Researcher: The target is the polar-differentiation response regulator DivK from Rhodopirellula's relative Rubripirellula: MNLLLIDDNSDKFTPQFDSPDFSTVPESAIATLIALDECEEQQLHTHGAHRLAEYPVDRPWVLCIDDDAEFLHGLKLKLQQRGYDVVRAHEGEEGYKFAFKFNPVMILLDLHMPHTTGEEVLAQLRQHPDTSRIPVVIMTGLNEHGLELRMHSLGAHQVFRKPVPLDALADAVDHYLNNA

The starting design is an antibody Fv: VH: DVQLQESGPSLVKPSQTLSLTCSVTGDSIKYKLWSWIRKFPGNRLEYMGYVVDGSSGGYNPSLKSRISITRDTSKNQYYLDLNSVTTEDTATYYCANGPLDYWGQGTLVTVSA VL: DIVLTQSPATLSVTPGNSVSLSCRASQSIRNHLHWYQQKSHESPRLLIKFASTLESGIPSRFSGSGSGTDFTLSINSVETEDFGMYFCQQINDNFLTFGGGTKLEIK

The predicted pose of the binder on its target:
């Protein structure tokens, strides 16, 4: 047996999957997305997909978009310690789709990613009414003059230069969600 | 909602320093970027510069030797200082946020002997 | 520096008619252009962001189009409250610049 699926593709979910498929995230609940991210963290595959529909979501959740998996691992652990659920996206397009469909309380966004840049993601987020108000904090290794002005003009809340302490990122999340 | 309000003198003599205050309510000025813009009598808008946490800010090259933008997070205010003004600095001065979607009401400053 | 050229400088219109205002950039700025309205004795008000995205609270008679170098602000059925200055502003450069403005006035 496995987890119950609310949006049941059960005919497609035989008892065994090789791995979760994030490209077709069910529309039913953010709980499934958070649980699939947790399954990836623990390297649980196939079995986790059915159980994930029962994952409780009682905390605000943060979307972290960066192609650096090791950095995202540490960032997720830090944010979880602060009381947030976390979903990671490793590409800009994936991150935008998660933000649009599931509306996180906040986004931590890297600028330099393959295919779709973080600047393009930020611009897309600000152009759609469902995502235009989500707080976005930029994390960047780029050393470009005028970058701060351009990112803030596009609607970023704050810009951090990498390397950035994980505590500083977590403090920013706390600031925008709990003190603003 | 964010609200911004400019305050300061309406008349400044040539060669003096123009000093303006922007008071912000409805949001903390900490960490975000905050701007000064001016509008000349001929309706031309000029972006003057900004301040942001963790940076010395940035200034319009045409003003860089005369302009300073600073902040006081404990008062939730930020400031414009423009040195050595001339009659060409007569304008309406606005404070605004980073995306320029919230503006103060503006304050007319006349530079005249 | 990116130069934004707005035309015409002044546009006279009878209320109820429709108008279009032009902004041309000296080089491609993708869709990174905003439109502002400024009425007499008021501060500028953001109307359109990213060339075509209507800002919250702005009447639907306003619309924006264009990309690259040529941009248009359109007002369908102009109302008396719409008269004033209109500015374009680019956000693609490392510093912010405004167009020279178009004055919309009653015919």
């Amino acid at each position: 047996m496995n987890l119950l699926l609310i949006d049941d593709n059960s005919d497609k979910f035989t008892p065994q999957f090789d791995s979760p498929d994030f490209s077709t995230v069910p529309e039913s609940a953010i709980a499934t997305l958070i649980a699939l991210d947790e399954c990836e963290e623990q390297q649980l595959h196939t079995h986790g997909a059915h159980r994930l529909a029962e994952y409780p979501v009682d905390r605000p959740w943060v979307l972290c978009i960066d192609d650096d998996a090791e950095f995202l691992h540490g960032l997720k652990l830090k944010l979880q310690q602060r009381g947030y659920d976390v979903v990671r996206a490793h590409e800009g397009e994936e991150g935008y789709k998660f933000a649009f469909k599931f509306n996180p309380v906040m986004i931590l966004l890297d600028l330099h990613m393959p295919h779709t840049t973080g600047e393009e993601v930020l611009a897309q987020l600000r152009q759609h009414p469902d995502t235009s108000r989500i707080p976005v904090v930029i994390m960047t290794g780029l050393n470009e003059h005028g970058l701060e002005l351009r990112m803030h003009s596009l609607g970023a809340h704050q810009v951090f230069r990498k390397p950035v302490p994980l505590d500083a990122l977590a403090d920013a999340v706390d600031h925008y969600l709990n003190n603003a | 909602d964010v609200q911004l309000q400019e305050s300061g003198p309406s008349l400044v003599k040539p060669s003096q320093t123009l000093s303006l205050t922007c008071s912000v309510t409805g949001d903390s000025i900490k960490y975000k970027l905050w701007s000064w813009i001016r509008k000349f009598p001929g309706n031309r808008l000029e972006y003057m510069g900004y301040v942001v946490d963790g940076s010395s800010g940035g200034y319009n090259p045409s003003l860089k030797s005369r302009i300073s933008i600073t902040r006081d997070t404990s008062k939730n205010q930020y400031y414009l200082d423009l040195n050595s003004v001339t009659t060409e600095d007569t304008a309406t001065y606005y404070c605004a946020n980073g995306p320029l979607d919230y503006w103060g009401q503006g304050t007319l400053v006349t530079v005249s002997a | 520096d990116i130069v934004l050229t707005q035309s015409p400088a002044t546009l006279s219109v009878t209320p109820g008619n429709s108008v279009s205002l032009s902004c041309r950039a000296s080089q491609s700025i993708r869709n990174h252009l905003h439109w502002y309205q400024q009425k007499s004795h008021e501060s500028p008000r953001l109307l359109i962001k990213f060339a075509s995205t209507l800002e919250s609270g702005i009447p639907s008679r306003f619309s924006g189009s264009g990309s690259g170098t040529d941009f248009t602000l359109s007002i369908n059925s102009v109302e008396t409250e719409d008269f004033g200055m209109y500015f374009c502003q680019q956000i693609n450069d490392n510093f912010l610049t405004f167009g020279g403005g178009t004055k919309l006035e009653i015919k």

How does it sit, numbering each chain sequentially?

Modeller: Heavy-chain L33, Y47 and Y50 and light-chain F95 and L96 surround target L149. Heavy-chain Y31 lies against target Q158 and H175, while light-chain F50 covers target A123, R126, Q127 and L154. All structures and outcomes here are computed, not measured.

Researcher: The first round combines heavy-chain L33P with light-chain K49E and L96V. Both leucines touch target L149, L33 also meets target H152, and the lysine hydrogen-bonds to target R126's backbone.

Modeller: Predicted binding is greatly reduced. No reliable pose emerges, so contacts cannot identify the cause.

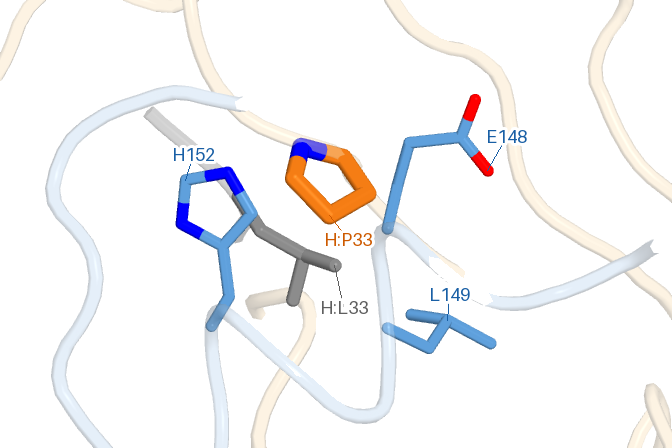
Heavy-chain L33P near target E148, L149 and H152, with the old side chain gray, the new orange and the target blue. Dashes in these pictures mark polar contacts in a single prediction; the discussion ignores those that don't recur across predictions.

Researcher: What about heavy-chain K32G and D53Y? The lysine touches target H157 and Y176; the aspartate has no stable partner.

Modeller: The pair is predicted to boost binding and becomes the parent for further mutations. The glycine backbone hydrogen-bonds to target Q158 and Y176, and the tyrosine rests on target Q158 and F160. Heavy-chain Y31 adds target A172 and Y176. Removing the lysine may let the loop settle closer.

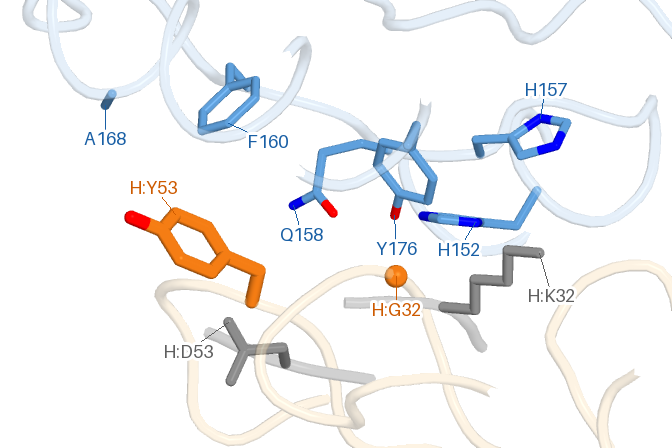
Heavy-chain K32G and D53Y near target H157, Q158, F160 and Y176.

Researcher: And heavy-chain L33V with light-chain T53I? The leucine now touches target E148, L149 and H152, the threonine target Q127.

Modeller: A large predicted loss. Isoleucine keeps its partner, but valine misses target L149, perhaps being too short. Light-chain F50 also loses target A123 and Q127.

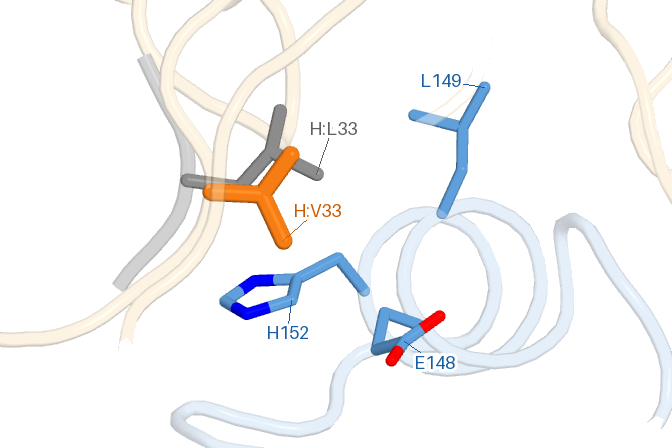
Heavy-chain L33V beside target E148, L149 and H152.

Researcher: Light-chain S56Q and I91F? The serine hydrogen-bonds to target R133; the isoleucine meets target S153 and L154.

Modeller: Predicted binding is essentially unchanged, so the parent stays. Both replacements keep those contacts, suggesting the extra bulk adds little.

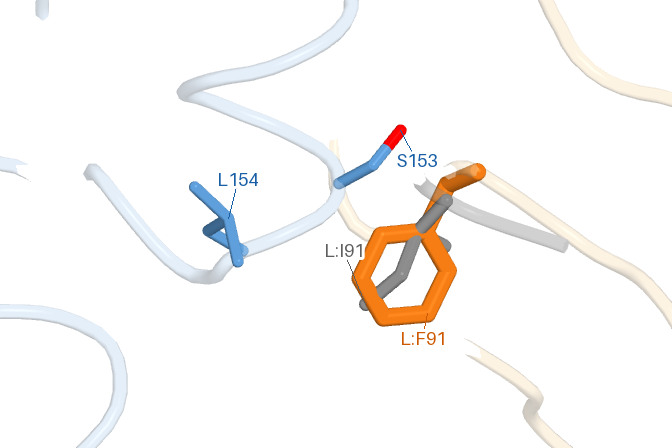
Light-chain I91F beside target S153 and L154.

Researcher: Next come light-chain H32Y and D93S. The histidine only grazes target E119 and L154, the aspartate target R150.

Modeller: This outperforms the parent in silico and replaces it. Tyrosine hydrogen-bonds to target E119 and covers A123 and L154, while light-chain R30 regains a salt bridge to that glutamate. Serine remains peripheral, so the tyrosine's ring and hydroxyl are the likelier explanation, though not isolated.

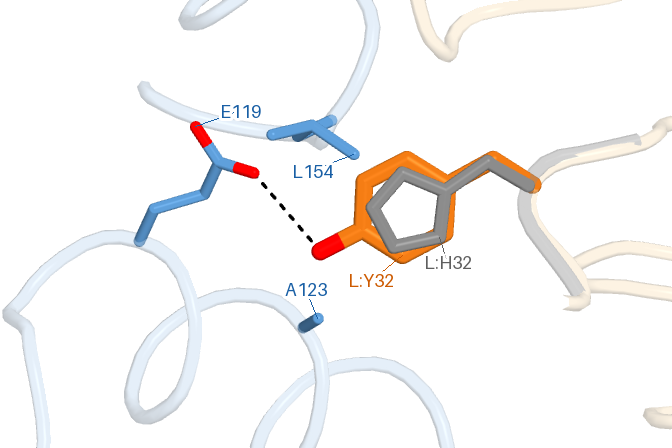
Light-chain H32Y with target E119, A123 and L154.

Researcher: What of heavy-chain Y31H with the light-chain reversal S93D? The tyrosine spans target Q158, A172, H175 and Y176; the serine brushes target R150.

Modeller: The calculation disfavors it. Histidine retains only target H175, nearby hydrogen bonds disappear, and aspartate stays marginal. The smaller ring probably covers this helix less well.

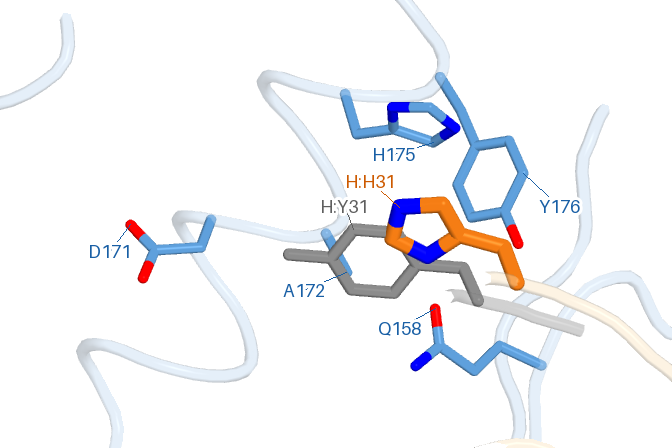
Heavy-chain Y31H with target Q158, A172, H175 and Y176.

Researcher: Heavy-chain V52L and light-chain I91A? The valine touches target E148, the isoleucine target S153 and L154.

Modeller: They come out level with the parent in silico and are not kept. Leucine holds its contact. Alanine largely withdraws, but light-chain H34 gains a hydrogen bond to target S153's backbone, possibly compensating.

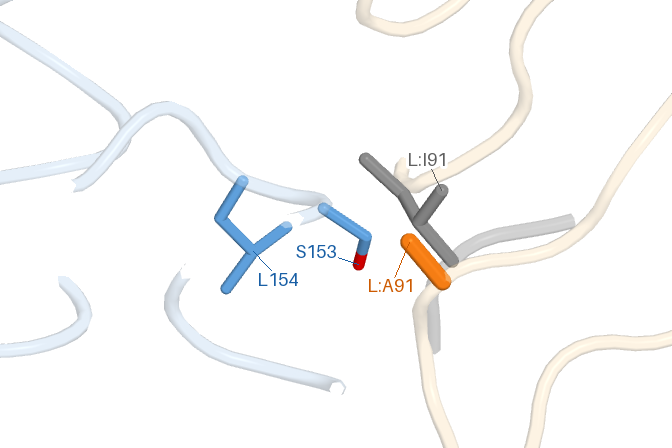
Light-chain I91A near target S153 and L154.

Researcher: How do heavy-chain Y31D, L33S and Y53W fare? On the target, the first site covers Q158, A172, H175 and Y176, the second L149 and H152, the third Q158 and F160.

Modeller: They are predicted to diminish binding sharply. The pose shifts, aspartate scarcely makes contact, serine loses target L149 and tryptophan loses target F160. Small polar side chains probably cannot replace the lost packing.

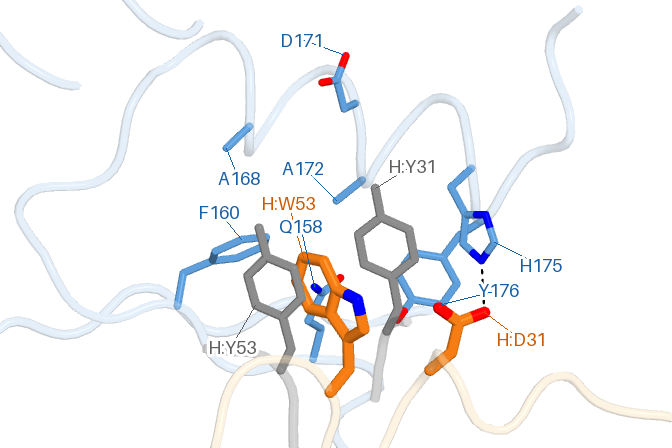
Heavy-chain Y53W and Y31D near target Q158, F160, H175 and Y176.

Researcher: Consider heavy-chain L33M with light-chain F50Y. The leucine meets target L149 and H152, the phenylalanine target A123, R126, Q127 and L154.

Modeller: Predicted binding is reduced. Yet those contacts persist, methionine adds target E148, and tyrosine hydrogen-bonds to target L154's backbone. The contacts don't explain this result.

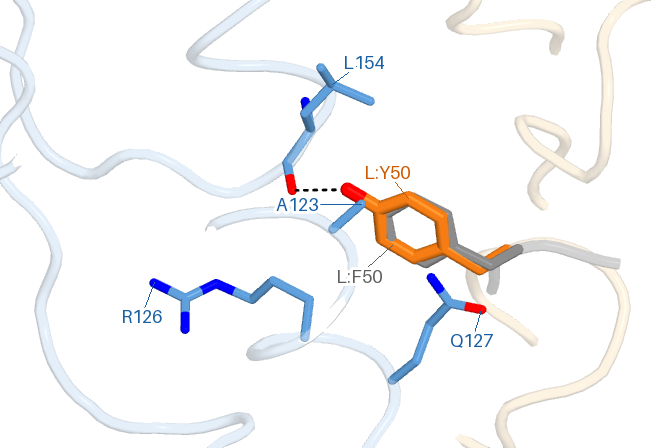
Light-chain F50Y with target A123, R126, Q127 and L154.

Researcher: Heavy-chain Y50R and light-chain T53S? The originals lean on target L149 and Q127, respectively.

Modeller: That underperforms in silico. Arginine keeps target L149 and forms a salt bridge with E148, but light-chain F95 loses that leucine and serine hardly reaches target Q127. Lost packing may outweigh the charge pair.

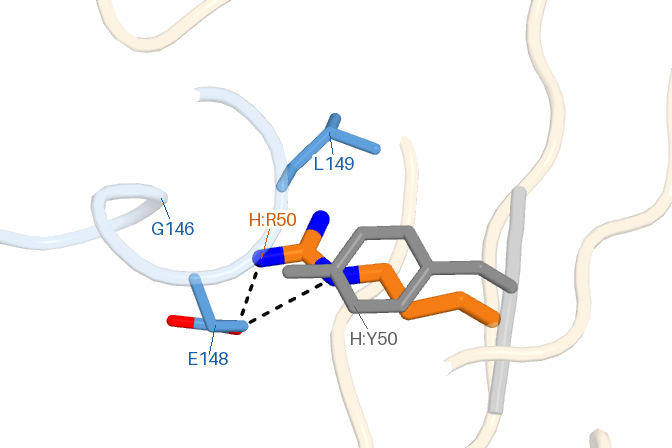
Heavy-chain Y50R near target G146, E148 and L149.

Researcher: Now heavy-chain Y53R with light-chain F50W and N94H. The tyrosine covers target Q158 and F160, the phenylalanine the patch around target A123. The asparagine hydrogen-bonds to target E144, R150 and the H145 backbone.

Modeller: A predicted loss. Tryptophan keeps its patch, but arginine only skims its partners and histidine merely rests against target H145. Either the missing ring or the missing hydrogen bonds could be responsible.

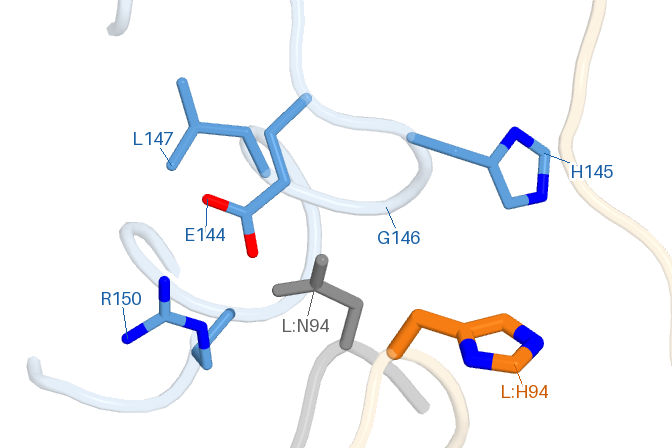
Light-chain N94H with target E144, H145, G146 and R150.

Researcher: And heavy-chain L33I with light-chain F95W? Both originals touch target L149, the leucine also target H152.

Modeller: They are predicted to diminish binding. Both keep target L149, and tryptophan adds target H145, but heavy-chain Y31 and Y53 lose target Q158. Altered shapes here may disturb packing farther away.

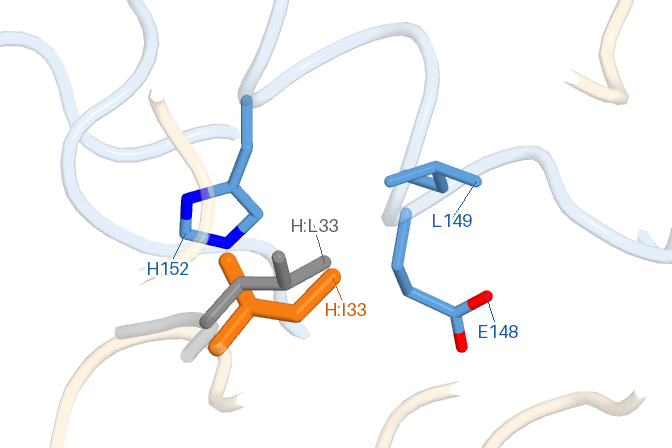
Heavy-chain L33I beside target E148, L149 and H152.

Researcher: Heavy-chain P99S and light-chain Y32R? The proline grazes target H152, S153 and G155; the tyrosine bonds to target E119 and covers A123 and L154.

Modeller: There is no clear predicted change, and the parent stays. Serine remains marginal. Arginine trades the ring's packing for a salt bridge with target E119, perhaps an even exchange.

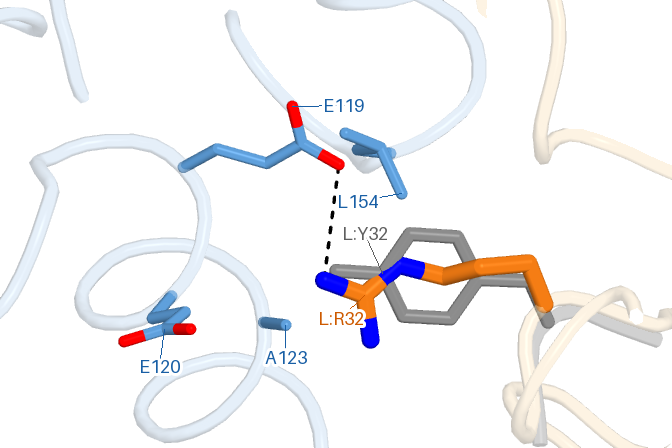
Light-chain Y32R with target E119, A123 and L154.

Researcher: What about heavy-chain Y50E and light-chain I91L? The tyrosine meets target L149, the isoleucine target S153 and L154.

Modeller: Predicted binding holds about steady, and neither is kept. Leucine preserves its site's contacts, while glutamate barely reaches target L149 and light-chain F95 loses it. Those contacts seem dispensable, which weakens the packing explanation for the heavy-chain Y50R round.

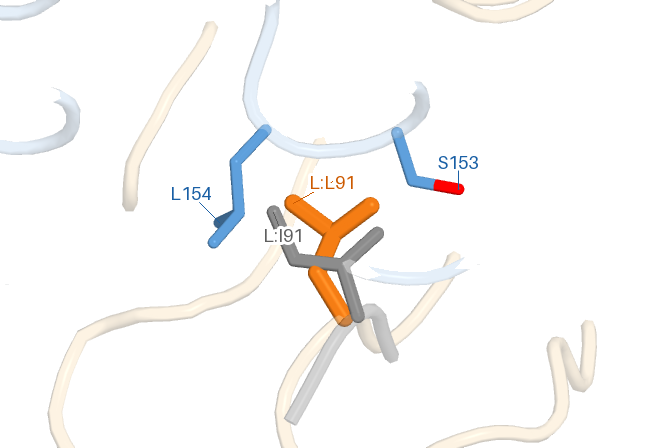
Light-chain I91L beside target S153 and L154.

Researcher: Heavy-chain G98H with light-chain F50R? The glycine brushes target H152 and S153; the phenylalanine covers target A123, R126, Q127 and L154.

Modeller: This is disfavored by the calculation. Histidine gains packing and hydrogen bonds at target S153, but arginine keeps only target R126, adding a backbone hydrogen bond. That patch probably prefers a broad ring.

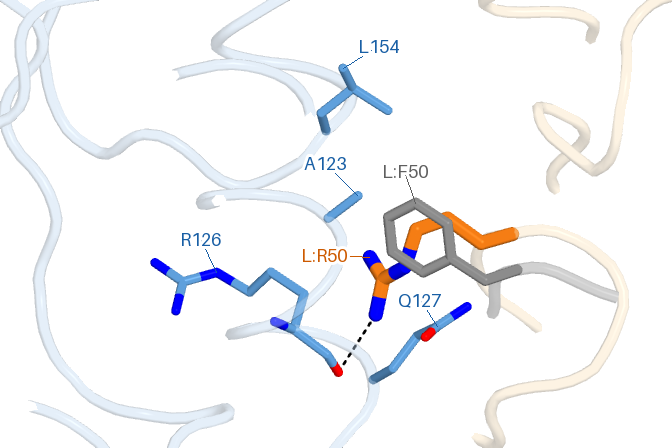
Light-chain F50R with target A123, R126, Q127 and L154.

Researcher: And heavy-chain G54D and P99S with light-chain I91A? The glycine has no stable partner, the proline grazes target H152, S153 and G155, and the isoleucine meets target S153 and L154.

Modeller: Predicted binding is improved, and all three are kept. None makes firm contact, but heavy-chain Y53 and light-chain H34 gain hydrogen bonds to the backbones of target R161 and S153, respectively. The benefit may be indirect, and no mutation can be credited alone.

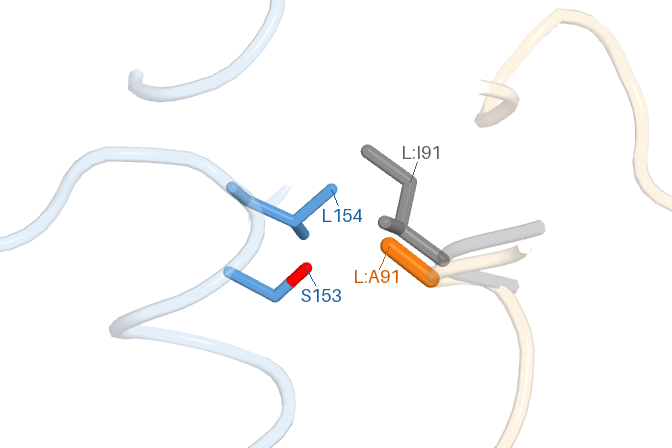
Light-chain I91A with target S153 and L154.

Researcher: Which design is best overall?

Modeller: That one, with a large predicted gain over the start. It carries heavy-chain K32G, D53Y, G54D and P99S and light-chain H32Y, I91A and D93S: VH: DVQLQESGPSLVKPSQTLSLTCSVTGDSIKYGLWSWIRKFPGNRLEYMGYVVYDSSGGYNPSLKSRISITRDTSKNQYYLDLNSVTTEDTATYYCANGSLDYWGQGTLVTVSA VL: DIVLTQSPATLSVTPGNSVSLSCRASQSIRNYLHWYQQKSHESPRLLIKFASTLESGIPSRFSGSGSGTDFTLSINSVETEDFGMYFCQQANSNFLTFGGGTKLEIK

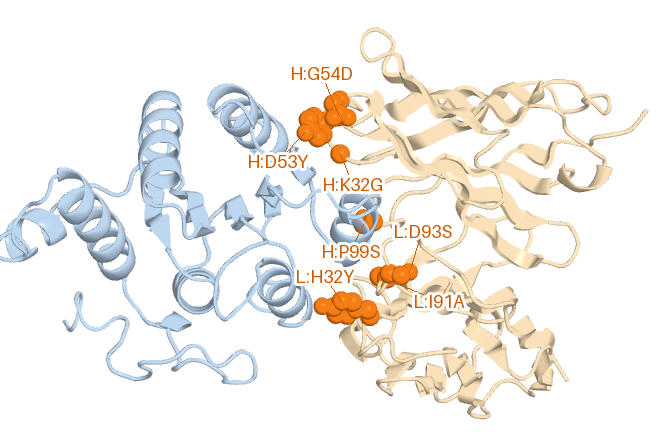
The final complex, target pale blue and binder pale orange, with changed side chains as orange spheres.

Researcher: What does this target want from a binder?

Modeller: The predictions favor a hydrophobic center flanked by aromatic rings. Heavy-chain L33 sits against target L149 and H152, heavy-chain Y31 against the helix bearing target H175, and heavy-chain Y53 against target Q158 and F160. Light-chain Y32 and F50 cover target A123 and L154.

Polar contacts complete the fit: the backbone of the small heavy-chain G32 with target Q158, light-chain R30 and Y32 with target E119, and light-chain N94 with target E144 and R150. Light-chain position 91 tolerates nonpolar side chains of varied size.

Since mutations always come grouped, individual preferences remain inferences. Still, the predictions favor leaving heavy-chain L33 and light-chain F50 alone, and avoiding smaller or charged replacements for heavy-chain Y31 and Y53.